# Substitutions in a minibinder against a Burkholderia SMI1/KNR4 family protein

The target was an SMI1/KNR4 family protein from Burkholderia.

Target sequence: MTLPDDVHAHLLKQTGNVERDDPKAVLDALDHLGILRDTEFAVFYLTYQGPFISRRPVAELWDLLDYSGIVASLDYVRDRYEFPDHLLPLTSDEGEGMYLYDALSGAVHDYDLGMHARFMASEIDARWATFSAFLMWYFDDTAAG

Starting binder sequence: MISWETMLKEIKTYFKFAKNFFKQNELELAKRMLKKLKKAIEYAMENYPEEELKRQAKEIEKEAKEVKKKVEEQEKKQQ

Computed backbone of the complex, before any changes:
Amino acid sequence: MTLPDDVHAHLLKQTGNVERDDPKAVLDALDHLGILRDTEFAVFYLTYQGPFISRRPVAELWDLLDYSGIVASLDYVRDRYEFPDHLLPLTSDEGEGMYLYDALSGAVHDYDLGMHARFMASEIDARWATFSAFLMWYFDDTAAG
Amino acid sequence: MISWETMLKEIKTYFKFAKNFFKQNELELAKRMLKKLKKAIEYAMENYPEEELKRQAKEIEKEAKEVKKKVEEQEKKQQ
Repeated sequence: MTLPDDVHAHLLKQTGNVERDDPKAVLDALDHLGILRDTEFAVFYLTYQGPFISRRPVAELWDLLDYSGIVASLDYVRDRYEFPDHLLPLTSDEGEGMYLYDALSGAVHDYDLGMHARFMASEIDARWATFSAFLMWYFDDTAAG
Repeated sequence: MISWETMLKEIKTYFKFAKNFFKQNELELAKRMLKKLKKAIEYAMENYPEEELKRQAKEIEKEAKEVKKKVEEQEKKQQ
């Protein structure tokens, strides 16, 4: 809805993604997270169902309600990294970082564990200004690495 | 925790994606999806009591091993 047509084309081309077949559970989760339904983040998870895999050598983009997805991981990341409630993990922390969605601004951070103190001090800007900009980067099928 | 029926649907979807990536000759993506499928099956076996879920997940696991074998064979041809 608010997502660019190019995002839709990249998703279909890369993974053959399945449209969301039961948006009710996603709507309920978005409401509990305080995320408005017309945000790019909400539209993405209401429209598409995982798995979400990039051609880039980066971690899987989690679905919202997967057994090990965004909602399932909130308590872990908040406890381990002490992130404020508005930062949502988009990927695992298995590497030396993760991608974080900022629910207040709509931006996405390229979080680096080695820069944690500076990140928490707000000294590091988000890498993508919008969720759609992150999605265009993540699903770019011309990425060579 | 998602329902056992939803868990089974997710397992079937991961397997479908692995087969589709193989058909597209996207061997690395097929391998990533087979790894995700394996982890989902393990989670289902450990966390759900429903015998029908376990039965179908084991059937899919057997089929996935055949796909993994085909992926590995195709990789050797392309080396």

All structures and binding effects described here were computed rather than measured.

## Y14Q and A40I

Binder Y14, in helix 1, packed against target P51 and hydrogen-bonded to target D66, while A40, in binder helix 2, rested on target Y67. In the prediction, the Y14Q/A40I variant seemed to bind far less strongly than the starting design. No reliable complex emerged, so the loss of a ring could not be separated from the added bulk of isoleucine. Neither substitution was kept.

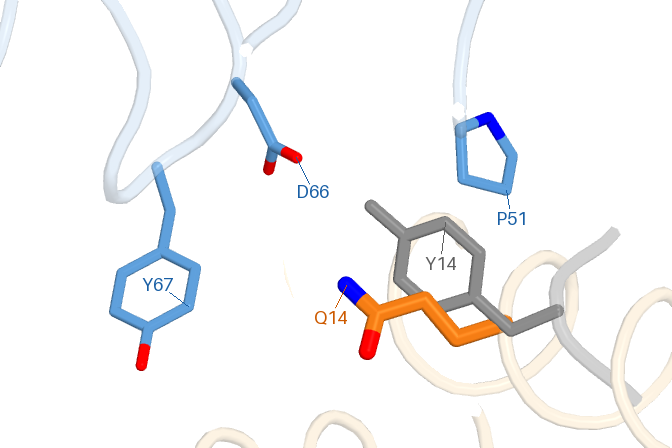
Binder Y14Q near target P51, D66 and Y67, with the old side chain in gray, the new one in orange and target residues in blue. Each close-up shows one of several predicted models, with close polar atoms joined by dashes; the text goes by what most predictions agree on, which may be fewer bonds.

## T13W and K36H

Binder T13, in helix 1, grazed target G50 and P51. Binder K36, in helix 2, lay against target P51 and E60 and formed salt bridges with E60 and D66. Together, T13W and K36H made predicted binding worse, and the starting sequence remained the working design. The binder could not be placed with confidence, leaving no contacts to explain the loss.

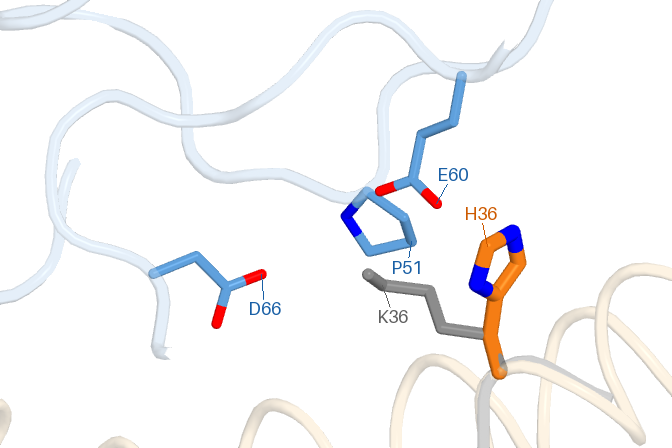
Binder K36H with target P51, E60 and D66.

## K36H

This variant replaced only binder K36, the lysine bridging target E60 and D66. Predicted target binding was greatly enhanced, and K36H entered the working design.

The histidine only brushed target E60 and Y67, but other contacts rearranged. Binder T6 gained a hydrogen bond to target D21, binder E10 and T13 replaced F17 and M33 against target P51, and binder Y14 lost its bond to target D66. The shorter, largely neutral side chain may have let helix 1 settle more favorably, outweighing the lost salt bridges. The comparison also implicated T13W in the previous loss, perhaps through crowding.

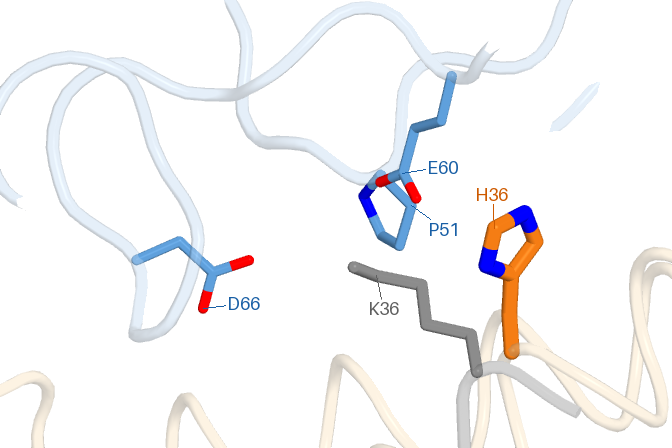
The single binder substitution K36H beside target P51, E60 and D66.

## F17M and K39R

Binder F17, in helix 1, packed against target Q14, T15 and I53, and binder K39, in helix 2, paired with target E94. The F17M/K39R variant's predicted affinity was much higher than that of the working design, and both substitutions were carried forward.

Arginine kept the salt bridge, while methionine kept the ring's partners and also reached target P51. Binder T13 gained packing on target T15 and a hydrogen bond to target N17. A flexible methionine may fit this patch better than a rigid ring, although neither substitution was tested alone.

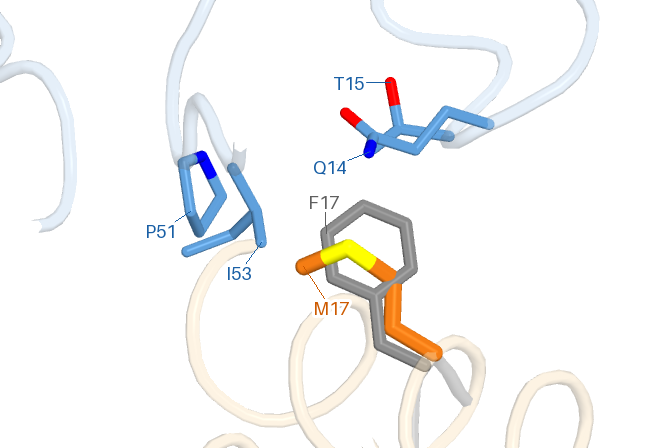
Binder F17M among target Q14, T15, P51 and I53.

## F21L

Binder F21, in helix 1, made only glancing contact with target Q14 and R55. Adding F21L was predicted to make binding much weaker, and it was dropped. Leucine skimmed target Q14 and T15, and the binder shifted, gaining contacts with target D66 and Y67 while losing those of its T6, E10 and T13 with target D21, P51 and T15. The ring may have helped position helix 1 despite touching little.

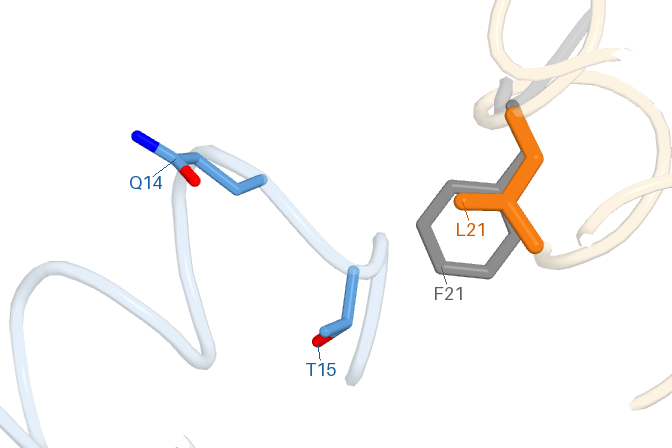
Binder F21L near target Q14 and T15, with the old binder laid onto the new pose.

## E10V

Binder E10, in helix 1, lay against target P51, close to the like charge of target D66. The E10V variant seemed, as modelled, to bind far less strongly than the working design. Valine scarcely reached target P51, D66 and Y67, although binder A40 gained packing on that tyrosine. The reach of glutamate probably mattered more than any relief from charge repulsion, and E10 stayed.

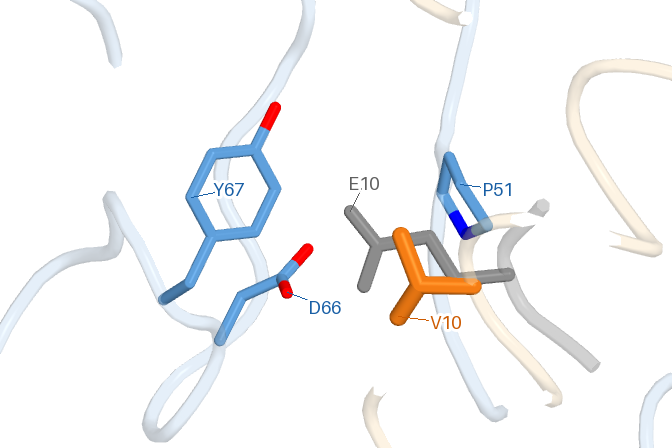
Binder E10V with target P51, D66 and Y67.

## Y14F

In the working design, binder Y14 packed against target P51 and E60 and hydrogen-bonded to the latter. Y14F made little difference to predicted binding and was not adopted. Phenylalanine sat on target P51 and I53, and binder E10 came near the like charge of target E60. The hydroxyl and its hydrogen bond appeared dispensable as long as the ring remained.

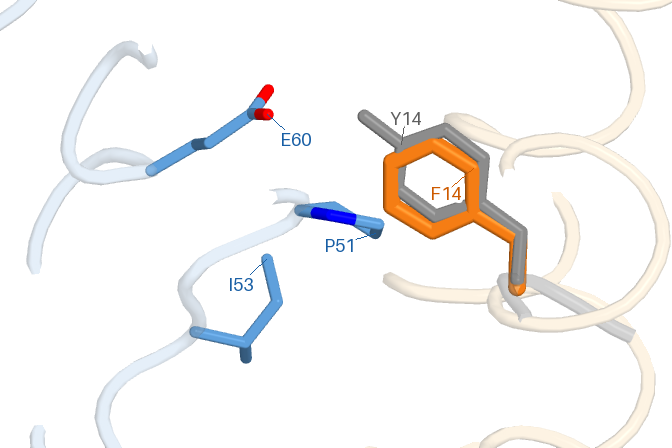
Binder Y14F with target P51, I53 and E60.

## L29V and Y43R

In binder helix 2, L29 rested on target R55 and Y43 on target Y67. With L29V and Y43R, computed binding was sharply diminished, and neither was kept.

Valine only grazed target I53, while arginine stayed on target Y67 and hydrogen-bonded to target S68. The binder moved, exchanging helix 1 contacts with target D21, P51 and T15 for others with Q49 and D66. Altered packing at either end of helix 2 could have caused the shift.

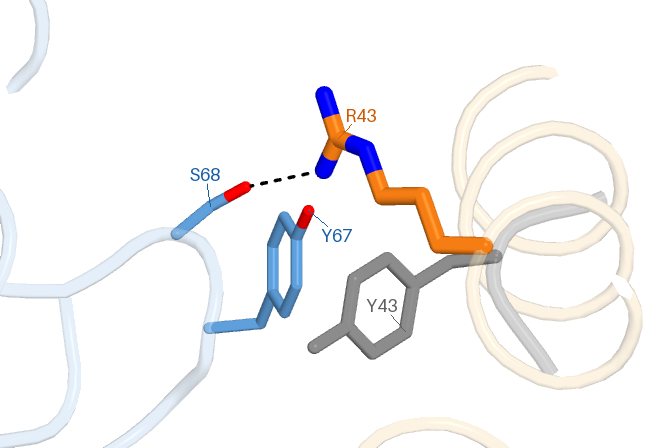
Binder Y43R beside target Y67 and S68.

## E26R and R32M

Binder E26, in the loop after helix 1, packed against target R55 and formed a salt bridge with it. Binder R32, in helix 2, hydrogen-bonded to the target backbone at R56 and V58. The E26R/R32M variant's modelled affinity was far lower than the working design's, and it was discarded. No dependable pose was found. Placing a positive charge by target R55 and removing the side chain that bonded to the backbone were both plausible causes.

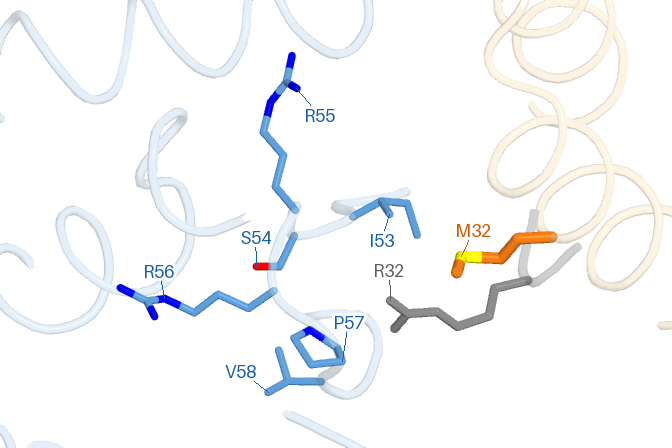
Binder R32M beside the target stretch from I53 to V58.

## Y14V and K16T

Binder Y14 contacted target P51 and E60, and K16, further along binder helix 1, hydrogen-bonded to the backbone of target T15. Adding Y14V and K16T was expected to weaken binding greatly, so both were left out.

Valine held on to target P51 alone, and threonine found no steady partner. Despite new contacts elsewhere, binder T6, E10 and T13 lost their links to target D21, P51 and N17. The two shorter side chains probably supported helix 1 less well.

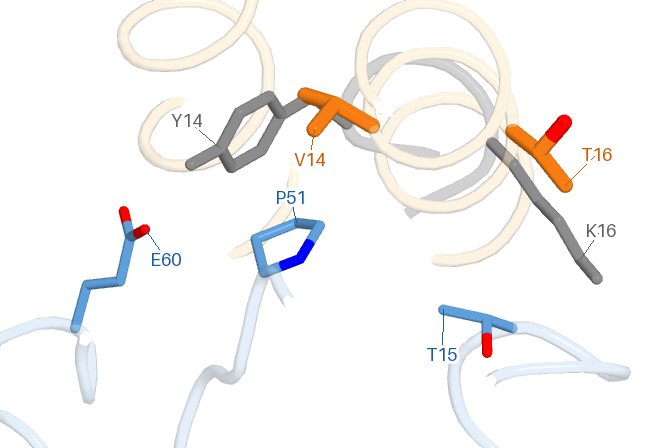
Binder Y14V and K16T with target T15, P51 and E60.

## E26Y

This variant changed only binder E26, the loop partner of target R55. By prediction, E26Y seemed to bind much less strongly than the working design and was set aside. Tyrosine still lay against target R55, but the salt bridge disappeared, as did the packing of binder L29 on that arginine. The site appeared to need a negative charge, for which an aromatic surface did not compensate.

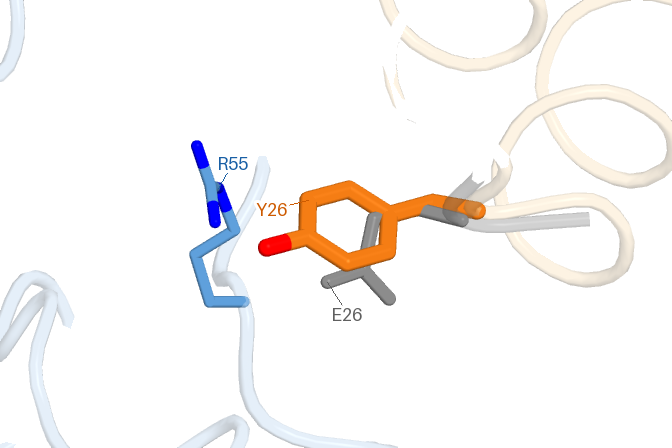
Binder E26Y next to target R55.

## M7V and R32L

Binder M7, in helix 1, leaned on target Y67, while binder R32 held the backbone of target R56 and V58. M7V and R32L together made predicted binding far worse and were not retained. The binder's placement was uncertain. Valine has less reach than methionine and a leucine side chain cannot donate hydrogen bonds, so either could have contributed.

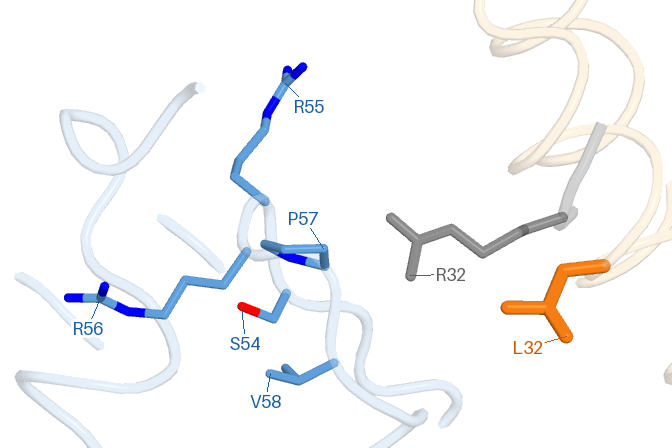
Binder R32L alongside target residues S54 to V58.

## R32H and R39S

Binder R32 bonded to the target backbone at R56 and V58, and binder R39 formed a salt bridge with target E94. In the R32H/R39S mutant, predicted binding was greatly diminished, so both arginines stayed. The model gave no trustworthy pose, but losing two long, positive side chains may have removed the polar anchors of helix 2.

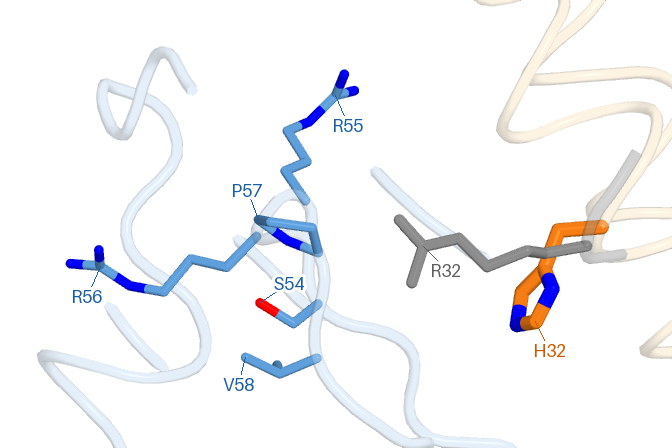
Binder R32H alongside target residues S54 to V58.

## A40L

Binder A40 hydrogen-bonded through its backbone to target Y67. The A40L variant's computed affinity was much lower than that of the working design, and alanine was retained. No convincing complex was obtained. Since leucine offers the same backbone, its bulk probably blocked the close approach of the tyrosine, a reading also consistent with the earlier variant containing A40I.

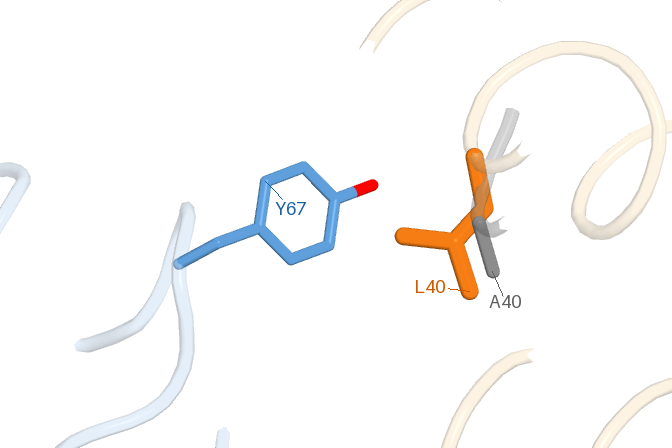
Binder A40L next to target Y67.

## K9N and Y43W

Binder K9, in helix 1, formed a salt bridge with target D21, and binder Y43 packed against target Y67. Adding K9N and Y43W was predicted to make binding far weaker, and the pair was dropped.

Tryptophan remained on target Y67, but asparagine had no lasting contact. Binder T13, M17 and Q24 also lost contacts with target N17, T15 and R55, respectively. The missing salt bridge may have loosened helix 1, though the larger ring could not be excluded as a cause.

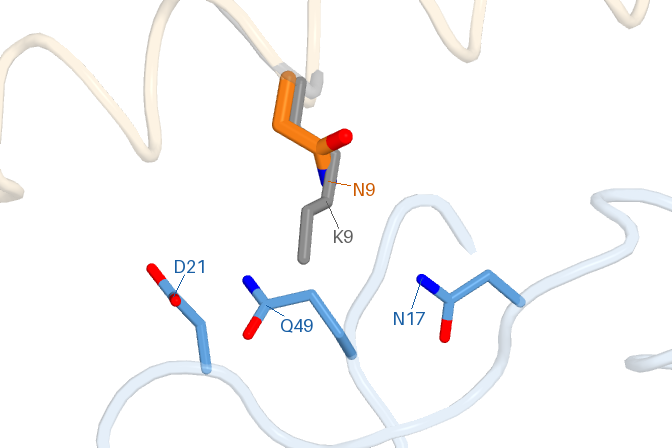
Binder K9N with target N17, D21 and Q49.

## T6K and Y43M

Binder T6, early in helix 1, hydrogen-bonded to target D21, while binder Y43 lay on target Y67. In the model, the T6K/Y43M variant seemed to bind far less strongly than the working design, which stayed unchanged.

Lysine lost the hydrogen bond and sat near the positive charge of target R20. Methionine still touched target Y67, but binder T13 lost its bond to target N17. Charge repulsion, loss of the aromatic ring, or both may have been responsible.

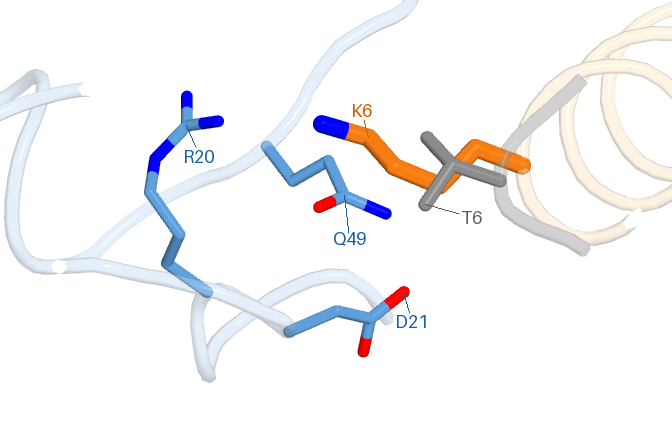
Binder T6K with target R20, D21 and Q49.

## K9N and R32W

Binder K9 paired with target D21, and binder R32 reached the backbone of target R56 and V58. K9N with R32W made computed binding much worse, and neither was adopted. As with every other replacement of R32, the binder had no well-defined placement. That pattern suggested an anchoring role for the arginine, although it was never changed alone.

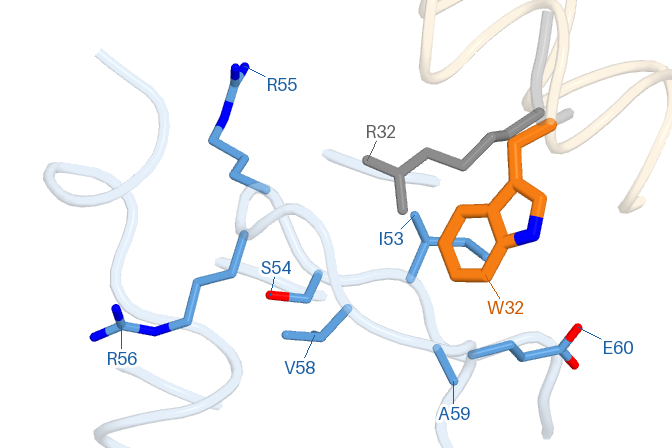
Binder R32W with target I53, S54, R55, R56, V58, A59 and E60.

## Y14M and K16T

Binder Y14 sat against target P51 and E60, and binder K16 bonded to the backbone of target T15. With Y14M and K16T, predicted binding was heavily diminished, and both were discarded.

Methionine kept only target P51, and threonine lightly touched target T15. Binder F21 and A40 gained packing, but helix 1 lost the same links to target D21, P51 and N17 as in Y14V/K16T. The recurring loss could have reflected either the missing ring or the shared K16T.

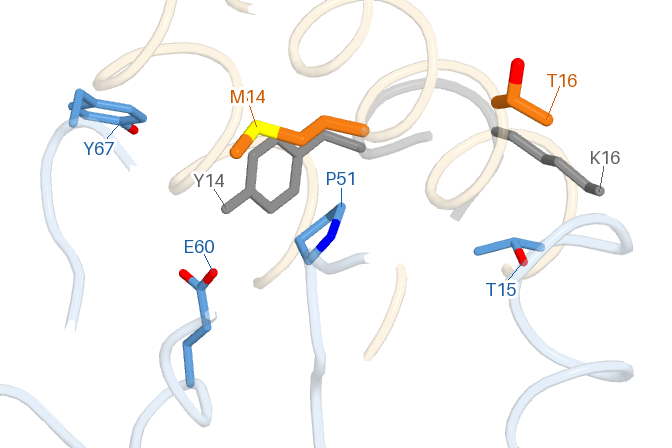
Binder Y14M and K16T with target T15, P51, E60 and Y67.

## Y14A and L29V

Binder Y14 engaged target P51 and E60, while binder L29 packed along target R55. The Y14A/L29V variant's predicted affinity was far lower than the working design's, and it was not kept.

Alanine hardly reached target P51, whereas valine packed against target I53 and R55. New contacts formed elsewhere, but binder T6 lost its bond to target D21, and binder T13 its hold on target T15 and N17. Removal of the ring seemed the likelier cause, though the substitutions were not separated.

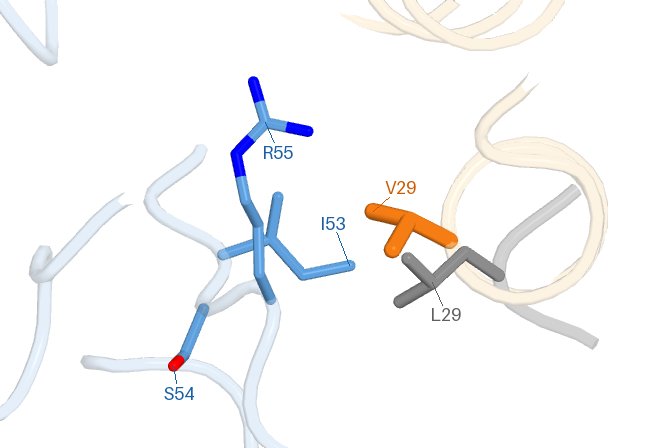
Binder L29V with target I53, S54 and R55.

## The final design: F17M, K36H and K39R

The best design overall carried F17M, K36H and K39R. It was predicted to bind far better than the starting design, with a confidently modelled interface.

Final binder sequence: MISWETMLKEIKTYFKMAKNFFKQNELELAKRMLKHLKRAIEYAMENYPEEELKRQAKEIEKEAKEVKKKVEEQEKKQQ

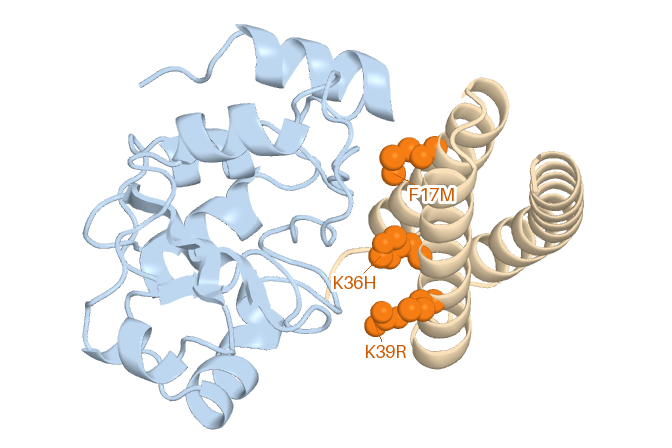
The whole final complex, with the target in pale blue, the binder in pale orange and the side chains that differ from the start as orange spheres.

## What the predictions favored

Along binder helix 1, the predictions favored close packing around target T15, P51 and I53. This came from glutamate at 10, a compact threonine at 13, tyrosine or phenylalanine at 14, and methionine at 17, which was tested only alongside K39R. Binder T6 and K9 held target D21, and binder K16 bonded to the target backbone. Many variants with weaker predicted binding lost contacts at binder T6, E10 or T13, even while gaining others.

In the binder loop and helix 2, the favored arrangement had an acid at 26 and leucine at 29 against target R55, with arginine at 32 reaching the nearby target backbone. Histidine was preferred to lysine at 36 beside target E60, and a positive side chain at 39 met target E94. Binder M7, a small A40 and Y43 surrounded target Y67.

The clearest changes to avoid in the binder were valine at 10, tryptophan at 13, leucine at 21 or 40, and loss of the negative charge at 26. Paired substitutions also argued, less directly, against replacing R32, removing the ring at 14, shortening K9 or K16, or placing a positive charge at 6 near target R20.